# Fitting a minibinder to a Chloroflexota HAD family phosphatase

The surface this binder covers on its target, a HAD family phosphatase from Chloroflexota, combines a helix bearing aromatic and charged side chains, a greasy patch of proline, leucine and methionine, and several polar loops. The binder is a helical protein of 79 residues. All structures and effects described here are computed, and none has been confirmed by experiment.

Target sequence: MKKNKYSLIALDIDGTMVGDNKKLSQRLKTAIKKIQQIGATVSIATGRPFSSAKKFSSLSGCNGPLICFQGAMTYDLTQEKILRYLKLDNKIVSKTLDYFFQKEIEVMIFYDDMISSNNLSGWSKNYAERNEIKFIESKDLNCYKGASPVAIIGVSEPETVANLVCDLKLKLKDNALVTHSLPMLCEIEHLNAGKDKALQELLKSYKIDKSNVVAVGDGKGDQNMIVWAGLGVGIENGHKDVVKSSDLLIPPPEEEGLASFLENLYENNLTI

Starting binder: MSEEEIYEELRKKARELVKNNGSVDELIEFVKEVNEKLPNSNELMFDVIFILVEKLVRKGQEEKAVIVAEEFPKILEER

Structure prediction before any mutation:
């Protein structure tokens, strides 16, 4: 029976490479180094912003292009250049901001690897801190109508957010992606954002078949790349839909599941 | 116990509630417990509740995450 050989490993950070303590184990760092020495490319695919993701890539030793901002940006660590950077069009920005301002919605704007917000809400501050995003308060966000932010997030109570998402999907149609990752967040992103879409684009330029890709993750934002990859690997205590969609399950990071998986890949010369 | 020790225990409890598939009633009682045990620090309370909401979503317990996110601001308004 023919064994499949894997050449690219895409890894989520939170819930996959690290647990609640946000620390990389030495065992995992060593496993990453070993599979790369025998020819694997290891790429991070994270929702985190660029500066946080780059720091984490350095700490982990991952050698592949860095996918961050939930797939809106891909960065080549070796050549130190941007391969993909999806930003919102000025007309979408103006329309979205006018809509939120008219409804007196708290707004976070992701621009230049930072959040600008016109509010002191506990939700916005905690969102920025947990994602390691620099946060500044600005009393006038109208200046961003001439800019191209990565994302715009409206912050409100869950019922209001549900209505905002529904309404903005109708108003923006196929010109932007409107979602909510948490019940209090209404998120507007580039239509082509997504970890799976960033990874697909990367594979075209690397001439890698998706059958030779492993994708590892635990959360809803990982589901599409896990389903799409040649081998989709979920975390045992991850999101229920991801667990159901995975080809293989591994123990959580607290139990060194990813490290063990990569060690087995190494011992078998990148085959399963 | 110090406020910092209480905060860390509450973070641990939040994770355990999600892991053990805590009921809506258990989650609401936990939100009330956070409010009672951290009465002088809205910042620490928000952090604990945000962790709870985030982990509920990550485990696919979105309906519970909505309920927690709706109830927490109401409890704060009573202070």
């Amino acid at each position: 029976m023919k064994k499949n050989k894997y050449s690219l490993i895409a890894l989520d950070i939170d819930g996959t490479m690290v647990g609640d303590n946000k620390k990389l184990s030495q065992r995992l760092k060593t496993a990453i180094k070993k599979i790369q020495q025998i020819g694997a490319t290891v790429s991070i695919a994270t929702g985190r912003p660029f500066s946080s993701a780059k720091k984490f890539s350095s700490l982990s030793g991952c050698n592949g292009p860095l996918i961050c901002f939930q797939g809106a940006m891909t960065y080549d660590l070796t050549q130190e250049k941007i391969l993909r950077y999806l930003k919102l069009d000025n007309k979408i920005v103006s329309k979205t901001l006018d809509y939120f301002f008219q409804k007196e919605i708290e707004v976070m704007i992701f621009y230049d690897d930072m959040i600008s917000s016109n509010n002191l809400s506990g939700w916005s501050k905690n969102y920025a801190e947990r994602n390691e995003i620099k946060f500044i308060e600005s009393k006038d966000l109208n200046c961003y109508k001439g800019a191209s932010p990565v994302a715009i997030i409206g912050v409100s109570e869950p019922e209001t957010v549900a209505n905002l998402v529904c309404d903005l999907k109708l108003k923006l149609k196929d010109n932007a992606l409107v979602t909510h990752s948490l019940p209090m967040l209404c998120e507007i992103e580039h239509l082509n954002a997504g970890k799976d879409k960033a990874l697909q684009e990367l594979l075209k330029s690397y001439k890698i078949d998706k059958s030779n890709v492993v994708a590892v993750g635990d959360g809803k934002g990982d589901q599409n790349m896990i389903v799409w990859a040649g081998l989709g690997v979920g975390i045992e205590n991850g999101h229920k839909d991801v667990v159901k969609s995975s080809d293989l399950l591994i123990p959580p990071p607290e139990e060194e599941g990813l490290a063990s998986f990569l060690e087995n890949l190494y011992e078998n010369n990148l085959t399963i | 116990m110090s406020e910092e020790e209480i905060y860390e225990e509450l973070r641990k409890k939040a994770r355990e509630l999600v892991k053990n598939n805590g009921s809506v009633d258990e989650l609401i009682e936990f939100v009330k417990e956070v409010n009672e045990k951290l009465p002088n620090s809205n910042e620490l309370m928000f952090d604990v509740i945000f962790i709870l909401v985030e982990k509920l979503v990550r485990k696919g317990q979105e309906e519970k995450a909505v309920i927690v996110a709706e109830e927490f601001p109401k409890i704060l308004e009573e202070r």

At the outset, binder helices 3 and 4 make most of the contacts. They cover the target helix around W123 and R130, the patch formed by P158, L182, P183 and M184, and loop residues such as D218 and H239. Each step modifies the running best, which begins as this starting design.

## 1. R58D and F72I

Swapping in R58D and F72I is predicted to be very damaging, so neither is kept. Binder R58, on helix 3, forms a salt bridge with target D218 and a hydrogen bond to the backbone of D14. Aspartate loses both, retaining only the backbone link to H239, and brings negative charge toward an acidic site. On helix 4, isoleucine gives up the contact F72 makes with target W123. Either loss could explain the drop.

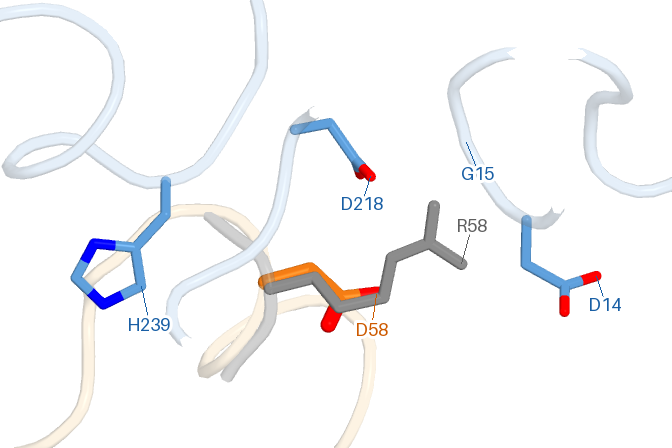
R58D near target D14, G15, D218 and H239, with the old side chain gray, the new one orange and target residues blue. These views use one predicted model apiece and draw its polar contacts as dashes; a bond that most other predictions lack is treated as absent in the text.

## 2. E43D and G60R

The design with E43D and G60R ranks worse and is set aside. Binder D43, on helix 3, keeps the glutamate's salt bridge to target K125 and its unfavorable proximity to E129. In a binder loop, R60 adds a salt bridge to target D241, but R58 and E62 lose their hydrogen bonds to H239. Replacing a flexible glycine may disturb this corner, though the swaps are not tested separately.

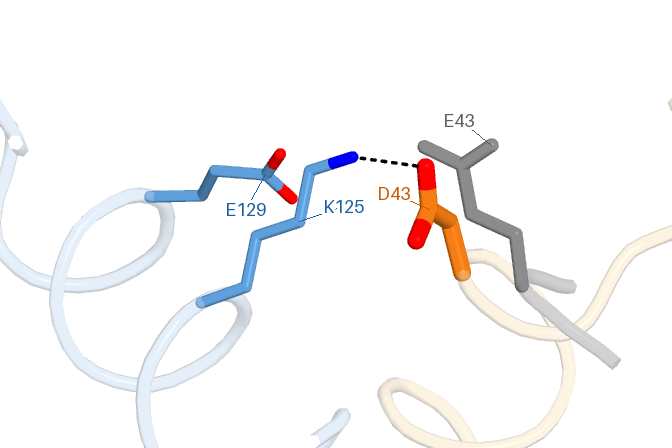
E43D beside target K125 and E129.

## 3. I51F and A65L

Together, I51F and A65L are expected to hurt badly, and both are dropped. Beforehand, binder I51 on helix 3 only grazes target R130, while A65 on helix 4 rests against P183. The variant cannot be placed reliably on the target, leaving no new contacts to read. Crowding is plausible, since both side chains grow.

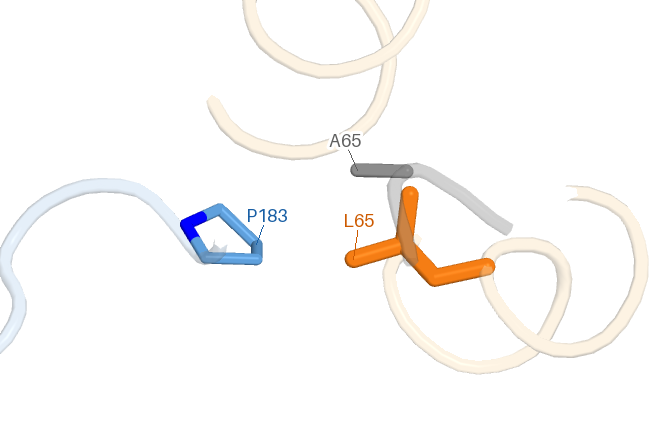
A65L next to target P183.

## 4. F46L and F50V

With F46L and F50V, both on helix 3, the design is expected to be a weaker binder and is not carried forward. Leucine preserves the contacts of F46 with target G122 and W123. Valine still touches target W123, N126 and R130, but cannot reach Y127 and L182 as F50 does. That shorter reach is a likely cost, although losing the ring at 46 may also matter.

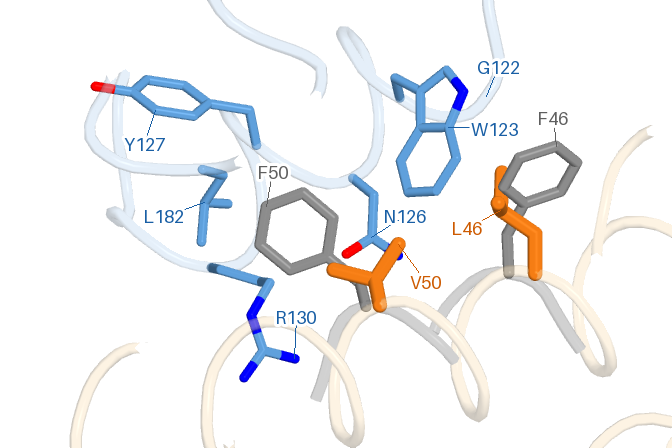
F50V and F46L among target W123, N126, Y127, R130 and L182.

## 5. R15K and V53F

The pairing of R15K with V53F ranks far worse, leaving the running best unchanged. Binder R15 reaches from helix 1 to form a salt bridge with target D20, and V53 on helix 3 nestles against P183 and M184. No trustworthy arrangement emerges for the variant. Lysine conserves the charge, so an oversized ring at 53 is the more natural suspect, but that is an inference.

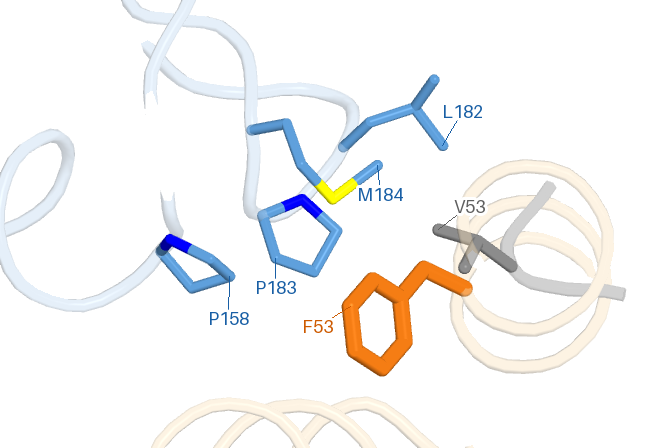
V53F beside target P158, L182, P183 and M184.

## 6. K59Y

K59Y is predicted to be tolerated, with no real gain, so lysine stays. At this helix 3 position, lysine lies along target N237 and hydrogen bonds to its backbone. Tyrosine loses the bond but leans against N237 and G238, while binder D47 picks up a hydrogen bond to target N126. Positive charge at 59 appears dispensable.

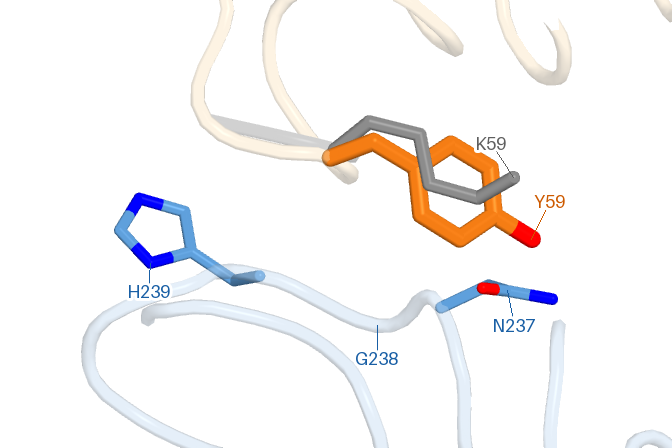
K59Y near target N237, G238 and H239.

## 7. I51D

I51D is predicted to be advantageous and joins the running best. Where isoleucine on helix 3 merely brushes target R130, aspartate forms a salt bridge with it. Binder D47 now pairs with R130 too, and E54, already an R130 partner, gains contact with L182. Surrounding the arginine with carboxylates apparently outweighs the like charge of target D20 near D51.

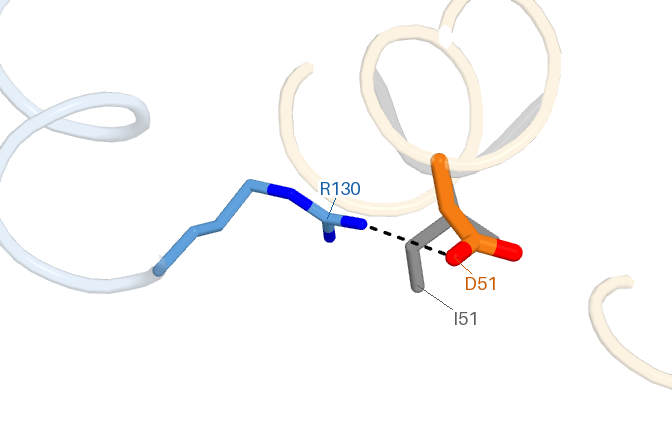
I51D beside target R130.

## 8. R15N and A69L

Combining R15N with A69L is predicted to be very harmful, and the pair is discarded. Asparagine on helix 1 cannot replace the salt bridge from R15 to target D20. On helix 4, leucine adds target W123 and M184 to the alanine's contacts with P158 and P183. However, binder V53 and A65 lose P183, and E70 loses P158. The larger residue may wedge its neighbors away, but the missing salt bridge could also be responsible.

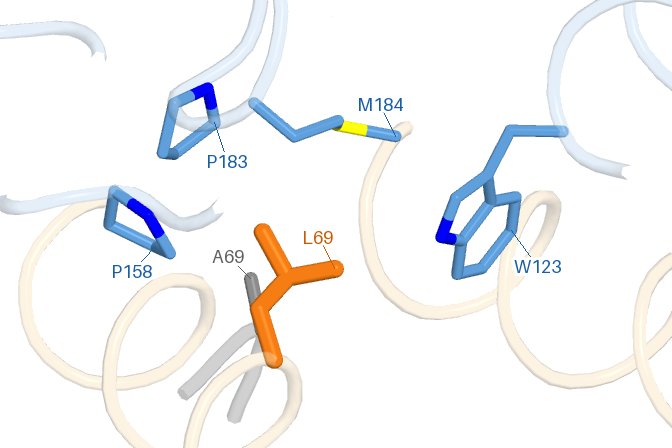
A69L among target W123, P158, P183 and M184.

## 9. K59E and F72L

A design carrying K59E and F72L is expected to be a much weaker binder, so it goes no further. Glutamate loses the hydrogen bonds that binder K59 makes to target N237 and hardly meets that residue. Leucine still touches target W123, as F72 does. Since step 6 suggests lysine is dispensable, the trouble may be negative charge at 59, loss of the ring at 72, or both.

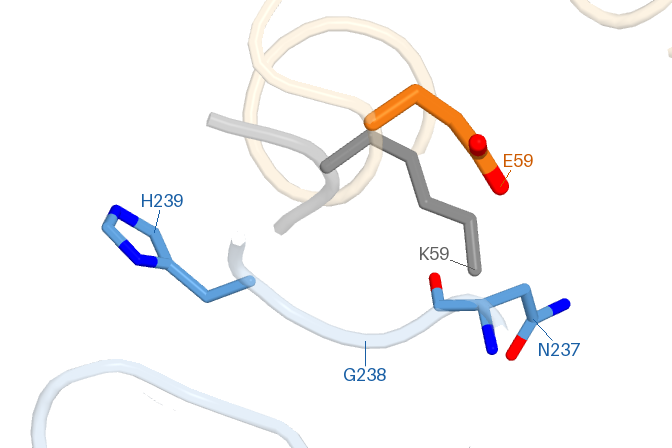
K59E near target N237, G238 and H239.

## 10. P73F

P73F ranks better and is adopted. The proline on binder helix 4 has no consistent contact with the target, whereas phenylalanine reaches W123, S156, E157 and M184. The ring probably fills unused space between the target's tryptophan and methionine. Removing a proline may also let the helix hydrogen bond more regularly.

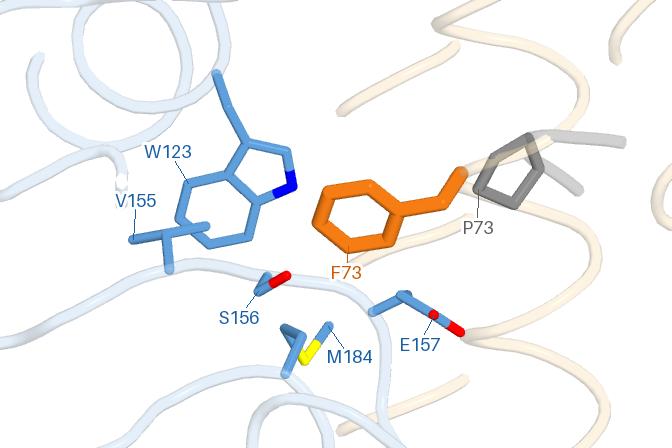
P73F among target W123, V155, S156, E157 and M184.

## 11. E43A and F72Y

E43A plus F72Y is predicted to be helpful, and both enter the running best. Binder E43 by now has no salt bridge and sits near the like charge of target E129. Alanine removes that repulsion and only skims N126. At 72, phenylalanine touches target M184, while tyrosine lies against W123 instead.

Elsewhere, binder F46 gains contact with target R130, R58 loses its hydrogen bond to D14, and K59 stops resting on N237. Charge relief and aromatic contact are both reasonable explanations, and neither swap can take the credit alone.

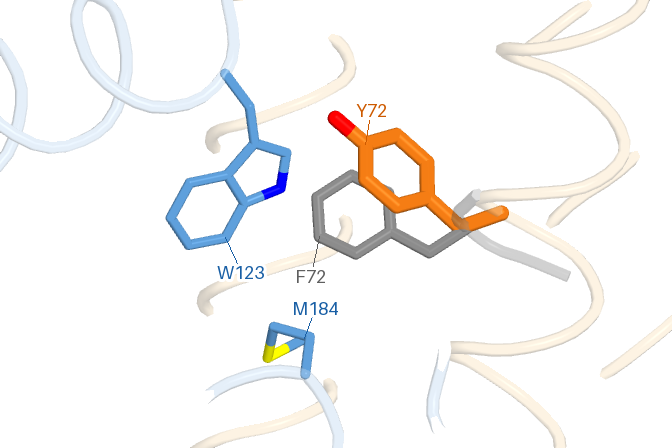
F72Y beside target W123 and M184.

## 12. F46S and F73W

Introducing F46S and F73W is expected to hurt considerably, so both phenylalanines remain. Binder F46 spreads across target W123, N126, Y127 and R130, but serine keeps only N126, to which it hydrogen bonds. Tryptophan at 73 meets target V155, S156 and E157 while losing W123 and M184. Both positions thus leave W123, which may explain the size of the drop.

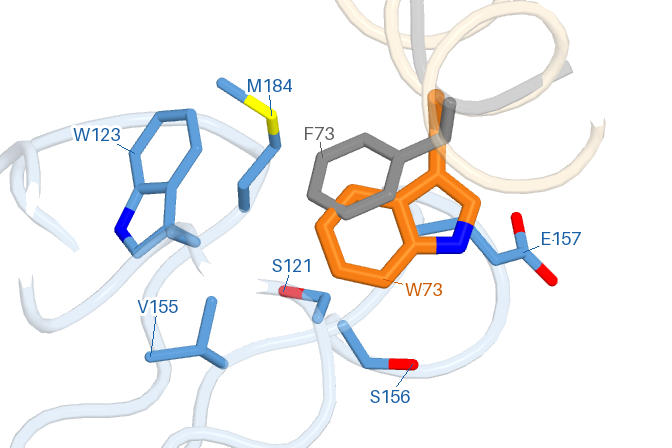
F73W near target W123, V155, S156, E157 and M184.

## 13. F73S

On its own, F73S is predicted to be severely damaging and is not kept. Serine gives up the ring's contacts with target W123, S156 and M184 and makes only glancing contact with E157 and P158. Binder Y72 also loses W123. Serine lacks proline's backbone restriction too, so the gain in step 10 probably owes much to the ring itself.

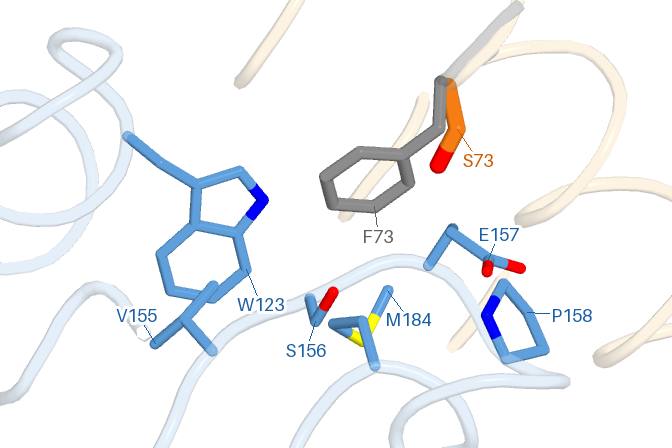
F73S near target W123, S156, E157, P158 and M184.

## 14. V66A

V66A is predicted to be harmless but no improvement, and valine is retained. Either side chain at this helix 4 position touches target P158 and P183. With alanine, binder F73 also reaches target V155, while E70 comes near the like charge of E157. The valine's extra bulk seems to contribute little.

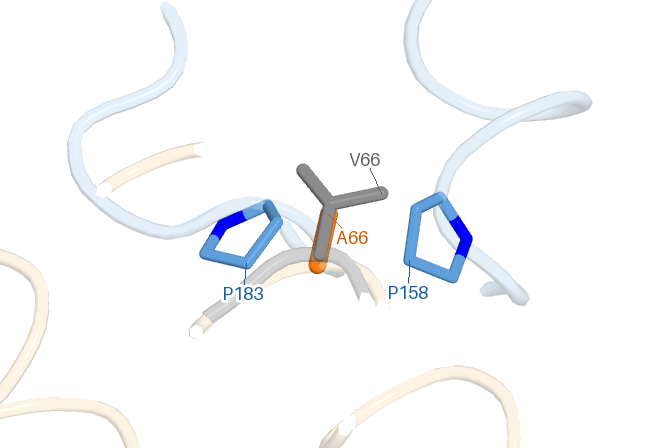
V66A beside target P158 and P183.

## 15. R58K

With R58K the design ranks about the same, so arginine stays. Lysine preserves the salt bridge to target D218 and lies against G238 and H239, although the backbone hydrogen bond to H239 is gone. Binder Y72 loses W123 without an evident net cost. Read alongside step 1, this suggests that positive charge matters more at 58 than arginine's particular shape.

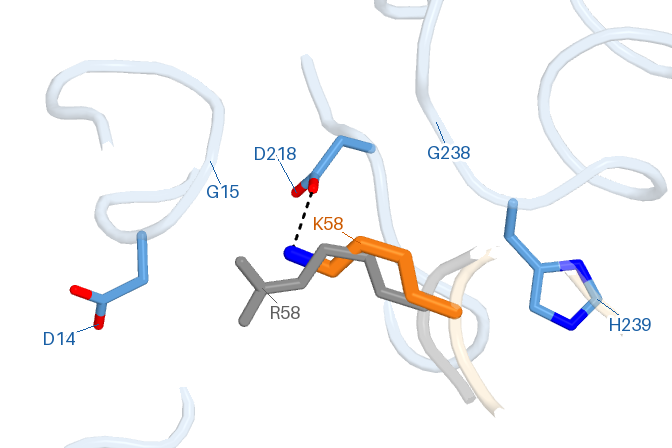
R58K near target D14, D218, G238 and H239.

## The resulting design

The overall best is the design from step 11, carrying E43A, I51D, F72Y and P73F. It ranks far better than the start, and its interface is predicted with confidence.

Final binder: MSEEEIYEELRKKARELVKNNGSVDELIEFVKEVNEKLPNSNALMFDVIFDLVEKLVRKGQEEKAVIVAEEYFKILEER

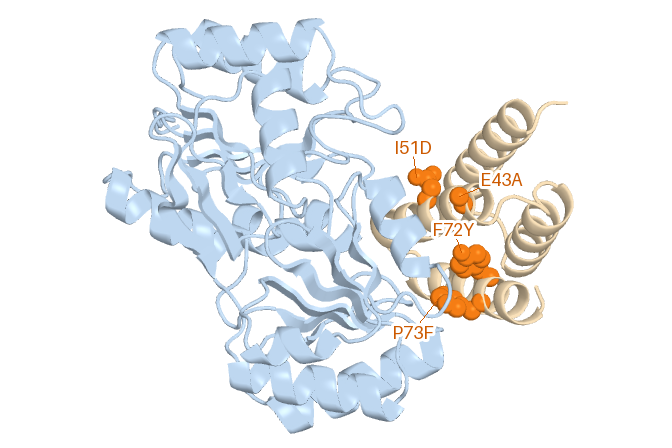
The whole final complex, with the target pale blue, the binder pale orange and the side chains that differ from the start as orange spheres.

## What this target wants from a binder

The predictions favor aromatic side chains around target W123. The clearest case is phenylalanine at binder position 73, which also reaches M184. Binder F46, F50 and Y72 complete the cluster, although the evidence for them comes from paired swaps.

They also favor complementary charges. Binder D47, D51 and E54 gather around target R130, arginine or lysine at 58 pairs with D218, and R15 and K55 meet D20. A neutral residue at 43 may help by avoiding target E129.

Over target P158, P183 and M184, compact nonpolar residues look safest at binder positions 53, 65, 66 and 69, with valine or alanine serving at 66. The predictions argue against a small polar residue at 73. More tentatively, because each came with a second swap, they argue against extra bulk at 53, 65 or 69, smaller side chains at 46, 50 or 72, and acidic residues at 58 or 59.